Interviewer: The target is an RNA polymerase sigma factor from Eubacteriales, possibly a single domain of it.

Target sequence: MEQTVYQQLTDYLVAHQEDFYRLAFSYVKNRDAALDVVQESIVKALAKADTVRRPEYIKTWFYRILLNESMNHYRRTRRLVPLEDAAPEAADPRGDPAERLDLYDAIERLEPREQAVIRLRFFEDMKLEEIARVTSTNLNTVKSRLYKSLRKLRELTGEEC

Starting minibinder: MTAEELAEILEAIYKAVGPENKPALFSLALFALVDALEETDSKEEKKEILKASLEFWRSVRSR

Designer: All structures and outcomes here are computed predictions of the interface, with no experiment behind them.

Interviewer: The first step edits the binder with F26L, S27G and R61K. What happens?

Designer: It is a predicted loss, so the start remains the working design. There, binder Phe26 rests against target Gln17, Gln39 and Ile42, binder Ser27 grazes target Val14 and Gln17, and binder Arg61 forms a salt bridge with target Asp36. The variant cannot be placed reliably, so its contacts offer no explanation.

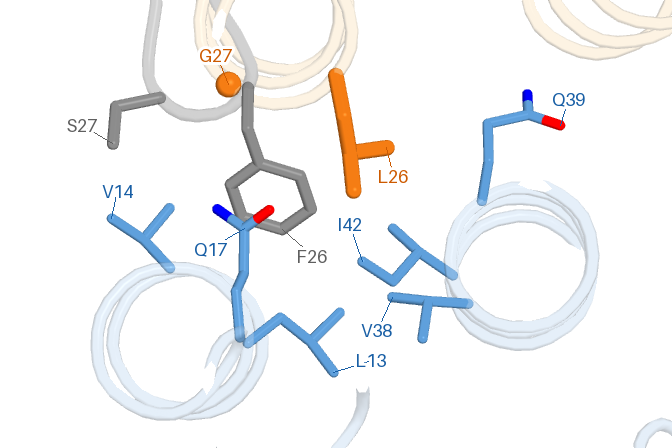
F26L and S27G near target Val14, Gln17, Gln39 and Ile42, with old side chains gray, new ones orange and target residues blue. Here and below, any dashes link polar atoms that lie close in one sampled model; some don't hold up in repeat predictions, and the text doesn't count them.

Interviewer: What about S53Y, in the binder's third helix?

Designer: That brings a predicted gain, and it is kept. Serine hardly reaches target Val43, whereas tyrosine lies against Val43 and Gln39 and hydrogen-bonds to the latter. Other contacts shift too, but the likely benefit is a ring that spans the gap and carries a polar tip.

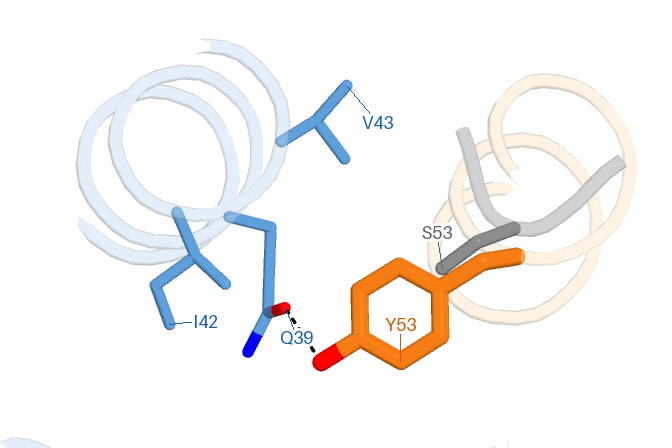
S53Y beside target Gln39, Ile42 and Val43.

Interviewer: How do S27A, E38M and S62R fare?

Designer: They give a predicted gain, and all three join the working design. In the binder's second helix, Ala27 still touches target Val14, while Met38 stays against target Tyr6 but gives up glutamate's hydrogen bond to target Thr4. Binder Phe26 also reaches target Val14, and position 62 has no lasting contact either way. More hydrophobic packing may help, though no edit is isolated.

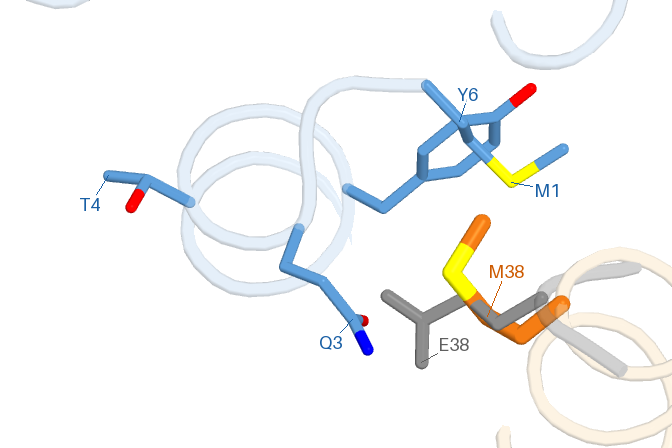
E38M beside target Thr4 and Tyr6.

Interviewer: And K46D, R58L and R61K?

Designer: The predicted loss is large, and they are dropped. In the working design, Arg58 and Arg61 pair with target Glu40 and Asp36 respectively, while binder Lys46 has no stable partner. Removing positive charge near an acidic surface could hurt, but the variant has no dependable placement to check.

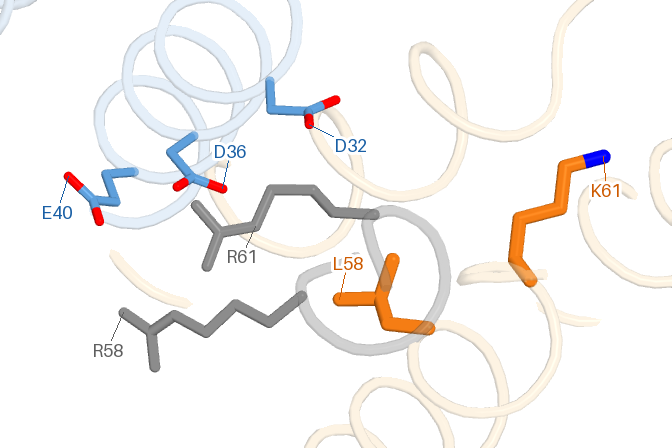
R61K and R58L laid onto the earlier design's pose, near target Asp32, Asp36 and Glu40.

Interviewer: What comes of F31K, E44K and L54K?

Designer: A predicted loss, so none stays. Binder Phe31 covers target Thr10 and Val14, but lysine only brushes Thr10. At binder position 54, lysine keeps target Val43 and loses Gln39 and Glu40. Position 44 stays off the interface. Thinner packing is the probable cause.

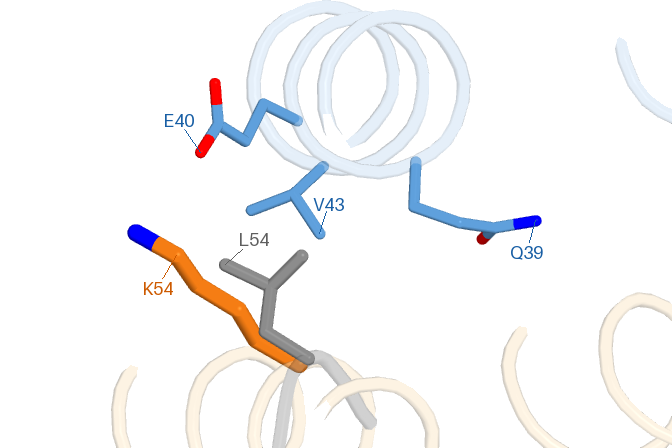
L54K beside target Gln39, Glu40 and Val43.

Interviewer: Next come M38F, L50W and W57Y.

Designer: These are set aside after a large predicted loss. Beforehand, binder Met38 meets target Tyr6, binder Leu50 meets target Val43, and binder Trp57 touches target Leu35 and hydrogen-bonds to Gln39. The new rings at 38 and 50 might crowd the interface, but the variant's arrangement is too uncertain to tell.

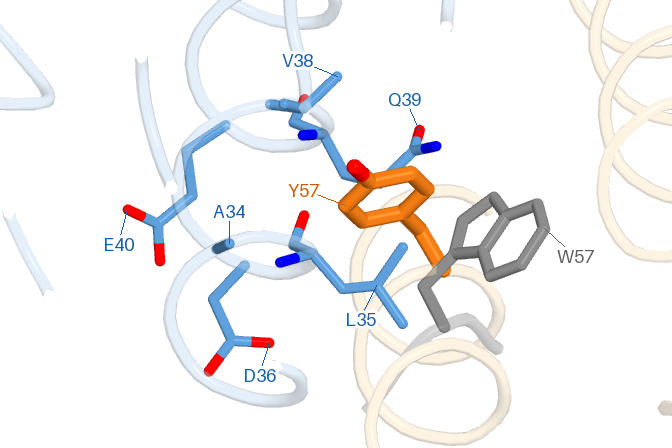
W57Y laid onto the earlier design's pose, near target Leu35, Asp36 and Gln39.

Interviewer: What do F31L, V34E and R58Y do?

Designer: They produce a predicted loss and are discarded. Binder Leu31 loses target Val14 and scarcely reaches Thr10. At binder position 34, glutamate leaves target Leu46 and lies along Tyr6, Gln7 and Thr10. Binder Tyr58 touches target Asp36 but replaces the salt bridge to Glu40 with a hydrogen bond. The new contacts apparently fail to make up for the old.

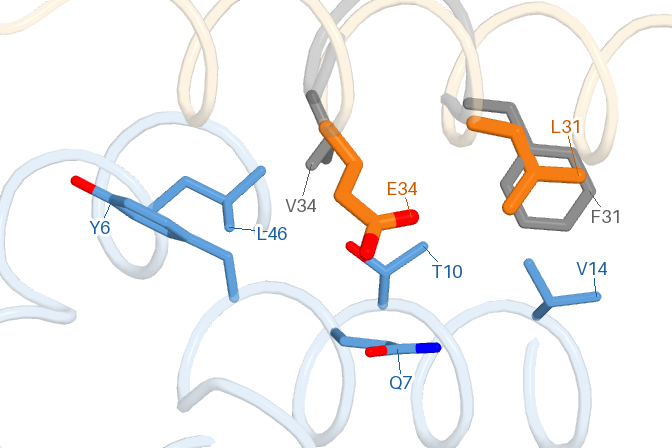
V34E and F31L near target Tyr6, Thr10, Val14 and Leu46.

Interviewer: How about P23G, L28E and R61Y?

Designer: This step is a predicted gain, and all three carry forward. Binder Tyr61 gives up the salt bridge to target Asp36, instead resting on Leu35 and Asp36 and hydrogen-bonding to the Leu35 backbone. Binder Arg58 takes over that salt bridge, while binder Trp57 loses its contact with target Leu35 and its hydrogen bond to Gln39. Position 23 still only skims target Gln17, and 28 stays clear of the target, so tyrosine is the plausible but unproven contributor.

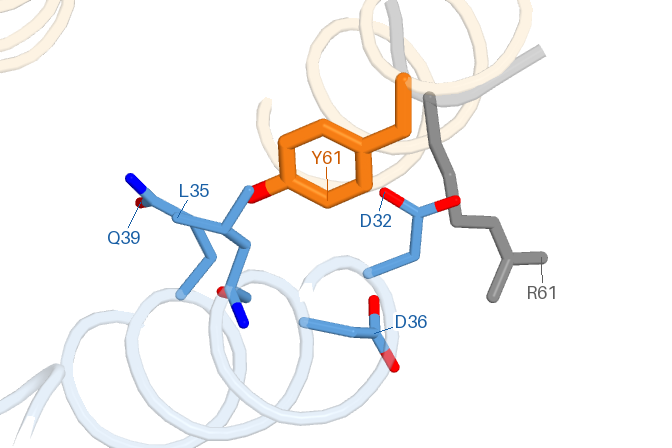
R61Y beside target Asp32, Leu35 and Asp36.

Interviewer: And K22Y, F31Y and W57F?

Designer: They enter the working design with a predicted gain. Binder Lys22 sits near target Arg31, a like charge. Tyrosine removes that pairing, touches target Leu35 and hydrogen-bonds to Gln39. Binder Tyr31 keeps the ring on target Thr10 and Val14 and adds a hydrogen bond to Asp11. Binder Phe57 still meets target Gln39, and the backbone of binder Gly23 now bonds to target Gln17. Less repulsion and added hydrogen bonds may both contribute.

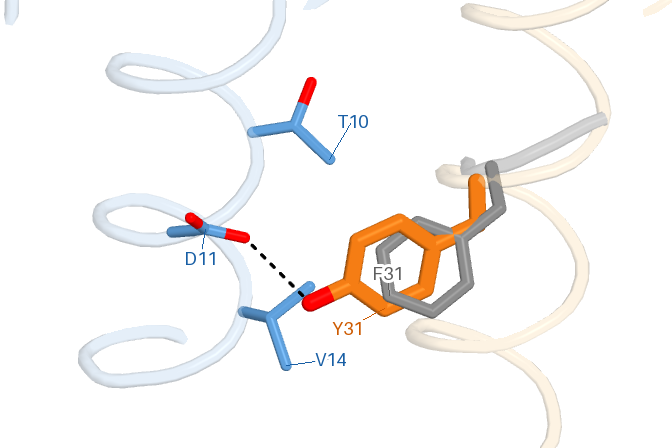
F31Y beside target Thr10, Asp11 and Val14.

Interviewer: What follows from F26L, L54P and F57I?

Designer: A large predicted loss follows, and the working design stands. Binder Leu26 loses target Ile42 and only grazes Gln17 and Gln39. Binder Pro54 trades target Gln39 and Glu40 for Val43, while binder Ile57 stays on Gln39. The hydrogen bonds from binder Tyr22 and Gly23 disappear. Proline, lacking a backbone amide hydrogen, may also disturb the third helix.

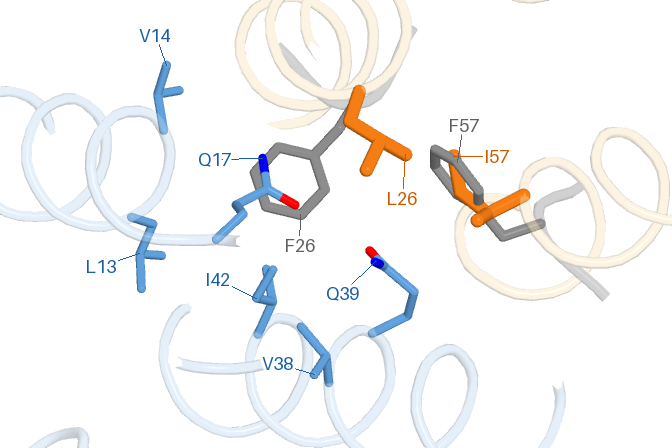
F26L and F57I near target Gln17, Gln39 and Ile42.

Interviewer: Take G23N, F26E and Y53M.

Designer: The result is a large predicted loss, and nothing is retained. The edits alter the glycine that bonds to target Gln17 and remove the rings lying on target Gln39, Ile42 and Val43. Burying a charge beside Ile42 could be costly, but no trustworthy complex emerges to show it.

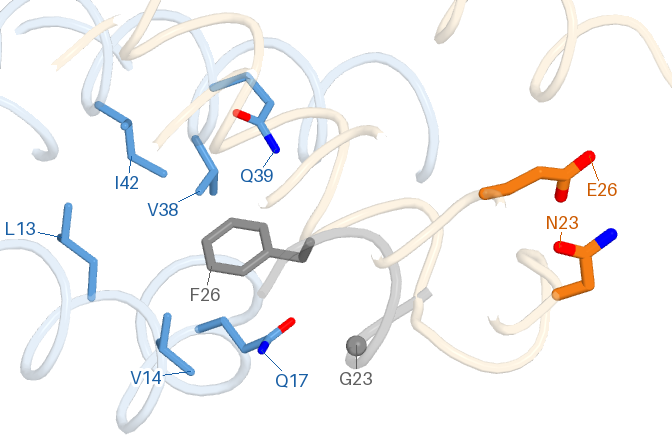
F26E and G23N laid onto the earlier design's pose, near target Gln17, Gln39 and Ile42.

Interviewer: What does L54H do alone?

Designer: The prediction is essentially level, so leucine stays. Histidine keeps target Glu40, exchanges Gln39 for Val43 and hydrogen-bonds to Asp36. This position seems able to accept a polar ring, although the new hydrogen bond brings no clear advantage.

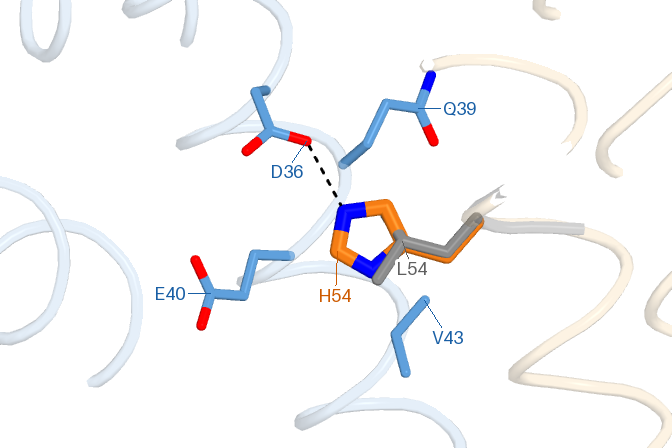
L54H among target Asp36, Gln39, Glu40 and Val43.

Interviewer: And Y31F, L54E and F57L together?

Designer: They are rejected with a large predicted loss. Binder Phe31 keeps target Thr10 but loses Val14 and the bond to Asp11. Binder Glu54 puts a negative charge beside target Glu40, where leucine fits in the working design. Binder Leu57 still touches target Gln39, but binder Tyr22 loses its bond there and Tyr53 its packing. Repulsion probably compounds the lost contacts.

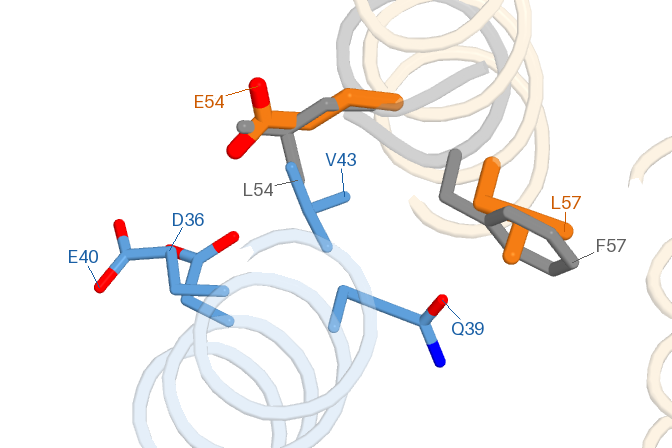
L54E and F57L near target Asp36, Gln39 and Glu40.

Interviewer: Where do F26T, L33N and F57T lead?

Designer: To a large predicted loss, leaving the working design unchanged. Binder Thr26 loses target Ile42 and hardly reaches Gln17 or Gln39. Binder Asn33 only brushes target Leu46, which leucine covers. Binder Thr57 keeps target Gln39, but the bonds from binder Tyr22 and Gly23 go. Small polar side chains seem to fill these sites poorly, even though neighbours pick up contacts.

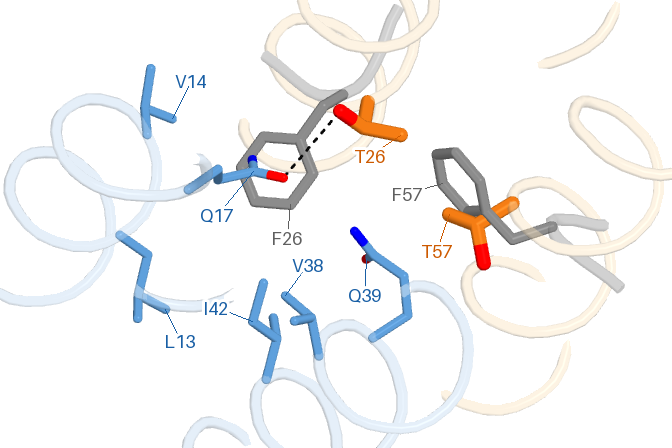
F26T and F57T near target Gln17, Gln39 and Ile42.

Interviewer: What about A27G, M38Q and F57K?

Designer: Here the predicted loss is large, and none is adopted. In the working design, Ala27, Met38 and Phe57 touch target Val14, Gln7 and Gln39 respectively. Glycine may loosen the helix and the polar replacements may pack less well, but with the variant's position unresolved, that is conjecture.

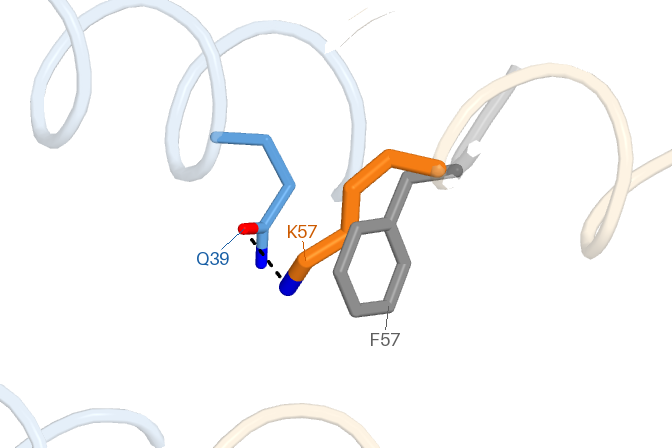
F57K beside target Gln39.

Interviewer: How does Y53W fare?

Designer: It gives a predicted loss, so tyrosine remains. Tryptophan still touches and hydrogen-bonds to target Gln39 but leaves Val43, and binder Arg58 no longer packs against target Asp36. Since serine also makes little contact with Val43, tyrosine's advantage may be engaging Gln39 and Val43 together.

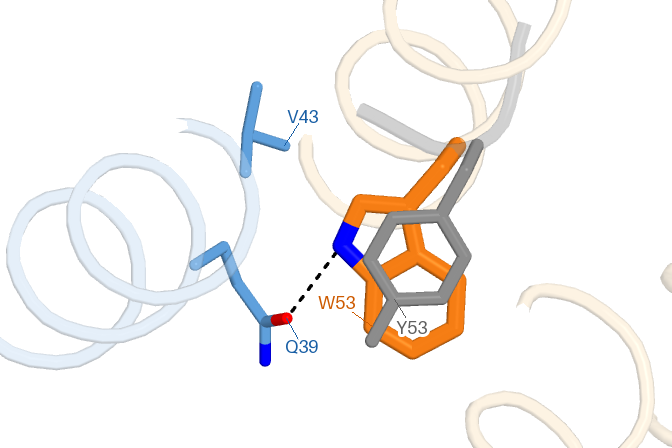
Y53W beside target Gln39 and Val43.

Interviewer: And F26L, L54Q and R58Y?

Designer: A large predicted loss rules out that set. Binder Leu26 keeps target Gln17 and Ile42 but loses Gln39. Binder Gln54 moves from target Gln39 and Glu40 to Val43. Binder Tyr58 touches target Asp36 and hydrogen-bonds to Glu40, but forfeits arginine's salt bridges to both. Lost charge pairing and poorer cover of Gln39 could each matter.

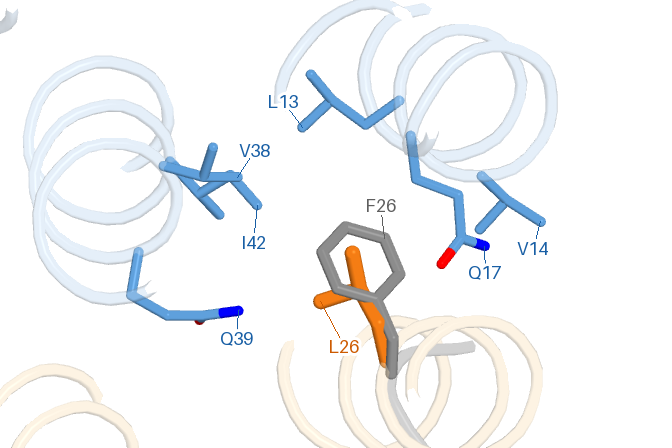
F26L near target Gln17, Gln39 and Ile42.

Interviewer: What happens with K46D by itself?

Designer: It causes a large predicted loss, and lysine stays. Binder Lys46 only skims target Tyr6, and the variant has no reliable placement, so contacts do not explain this. Aspartate might destabilize the third helix or upset the charge balance. This edit could also account for the earlier loss alongside R58L and R61K.

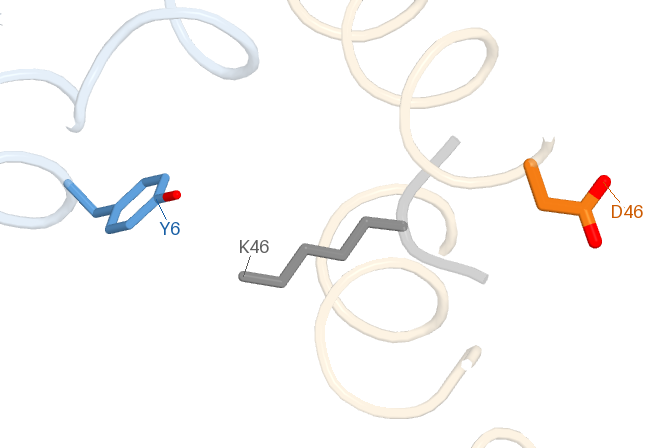
K46D laid onto the earlier design's pose, near target Tyr6.

Interviewer: Which design comes out best overall?

Designer: The working design carrying K22Y, P23G, S27A, L28E, F31Y, E38M, S53Y, W57F, R61Y and S62R. It shows a large predicted gain over the start, with a confidently modelled interface.

Final sequence: MTAEELAEILEAIYKAVGPENYGALFAEALYALVDALMETDSKEEKKEILKAYLEFFRSVYRR

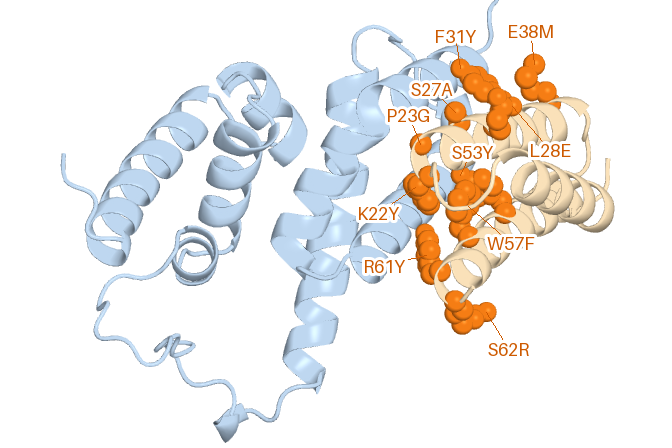
The whole final complex, with the target pale blue, the binder pale orange and side chains that differ from the start as orange spheres.

Interviewer: What does this target want from a binder?

Designer: The predictions favor a largely hydrophobic second helix. Binder Phe26 lies on target Gln17, Gln39 and Ile42, beside the backbone bond from binder Gly23 to Gln17. Binder Ala27, Leu30 and Tyr31 cover target Thr10, Leu13 and Val14, with the tyrosine bonding to Asp11. Binder Leu33, Val34 and Leu37 gather around target Leu46, and Leu50 of the third helix continues onto target Val43 and Ala47.

They also favor rings around target Gln39: binder Tyr22 and Tyr53 for hydrogen bonds, and Phe57 for packing. Tyr53 has the clearest support from single edits. Binder Arg58 complements target Asp36 and Glu40, binder Tyr61 reaches the backbone of target Leu35, and binder position 54 accepts leucine or histidine.

In the binder, the predictions disfavor aspartate at 46 and tryptophan in place of Tyr53. Less certainly, because those edits come in groups, they argue against removing the rings at 26, 31 or 57, giving up Arg58, or putting proline or a charged side chain at 54.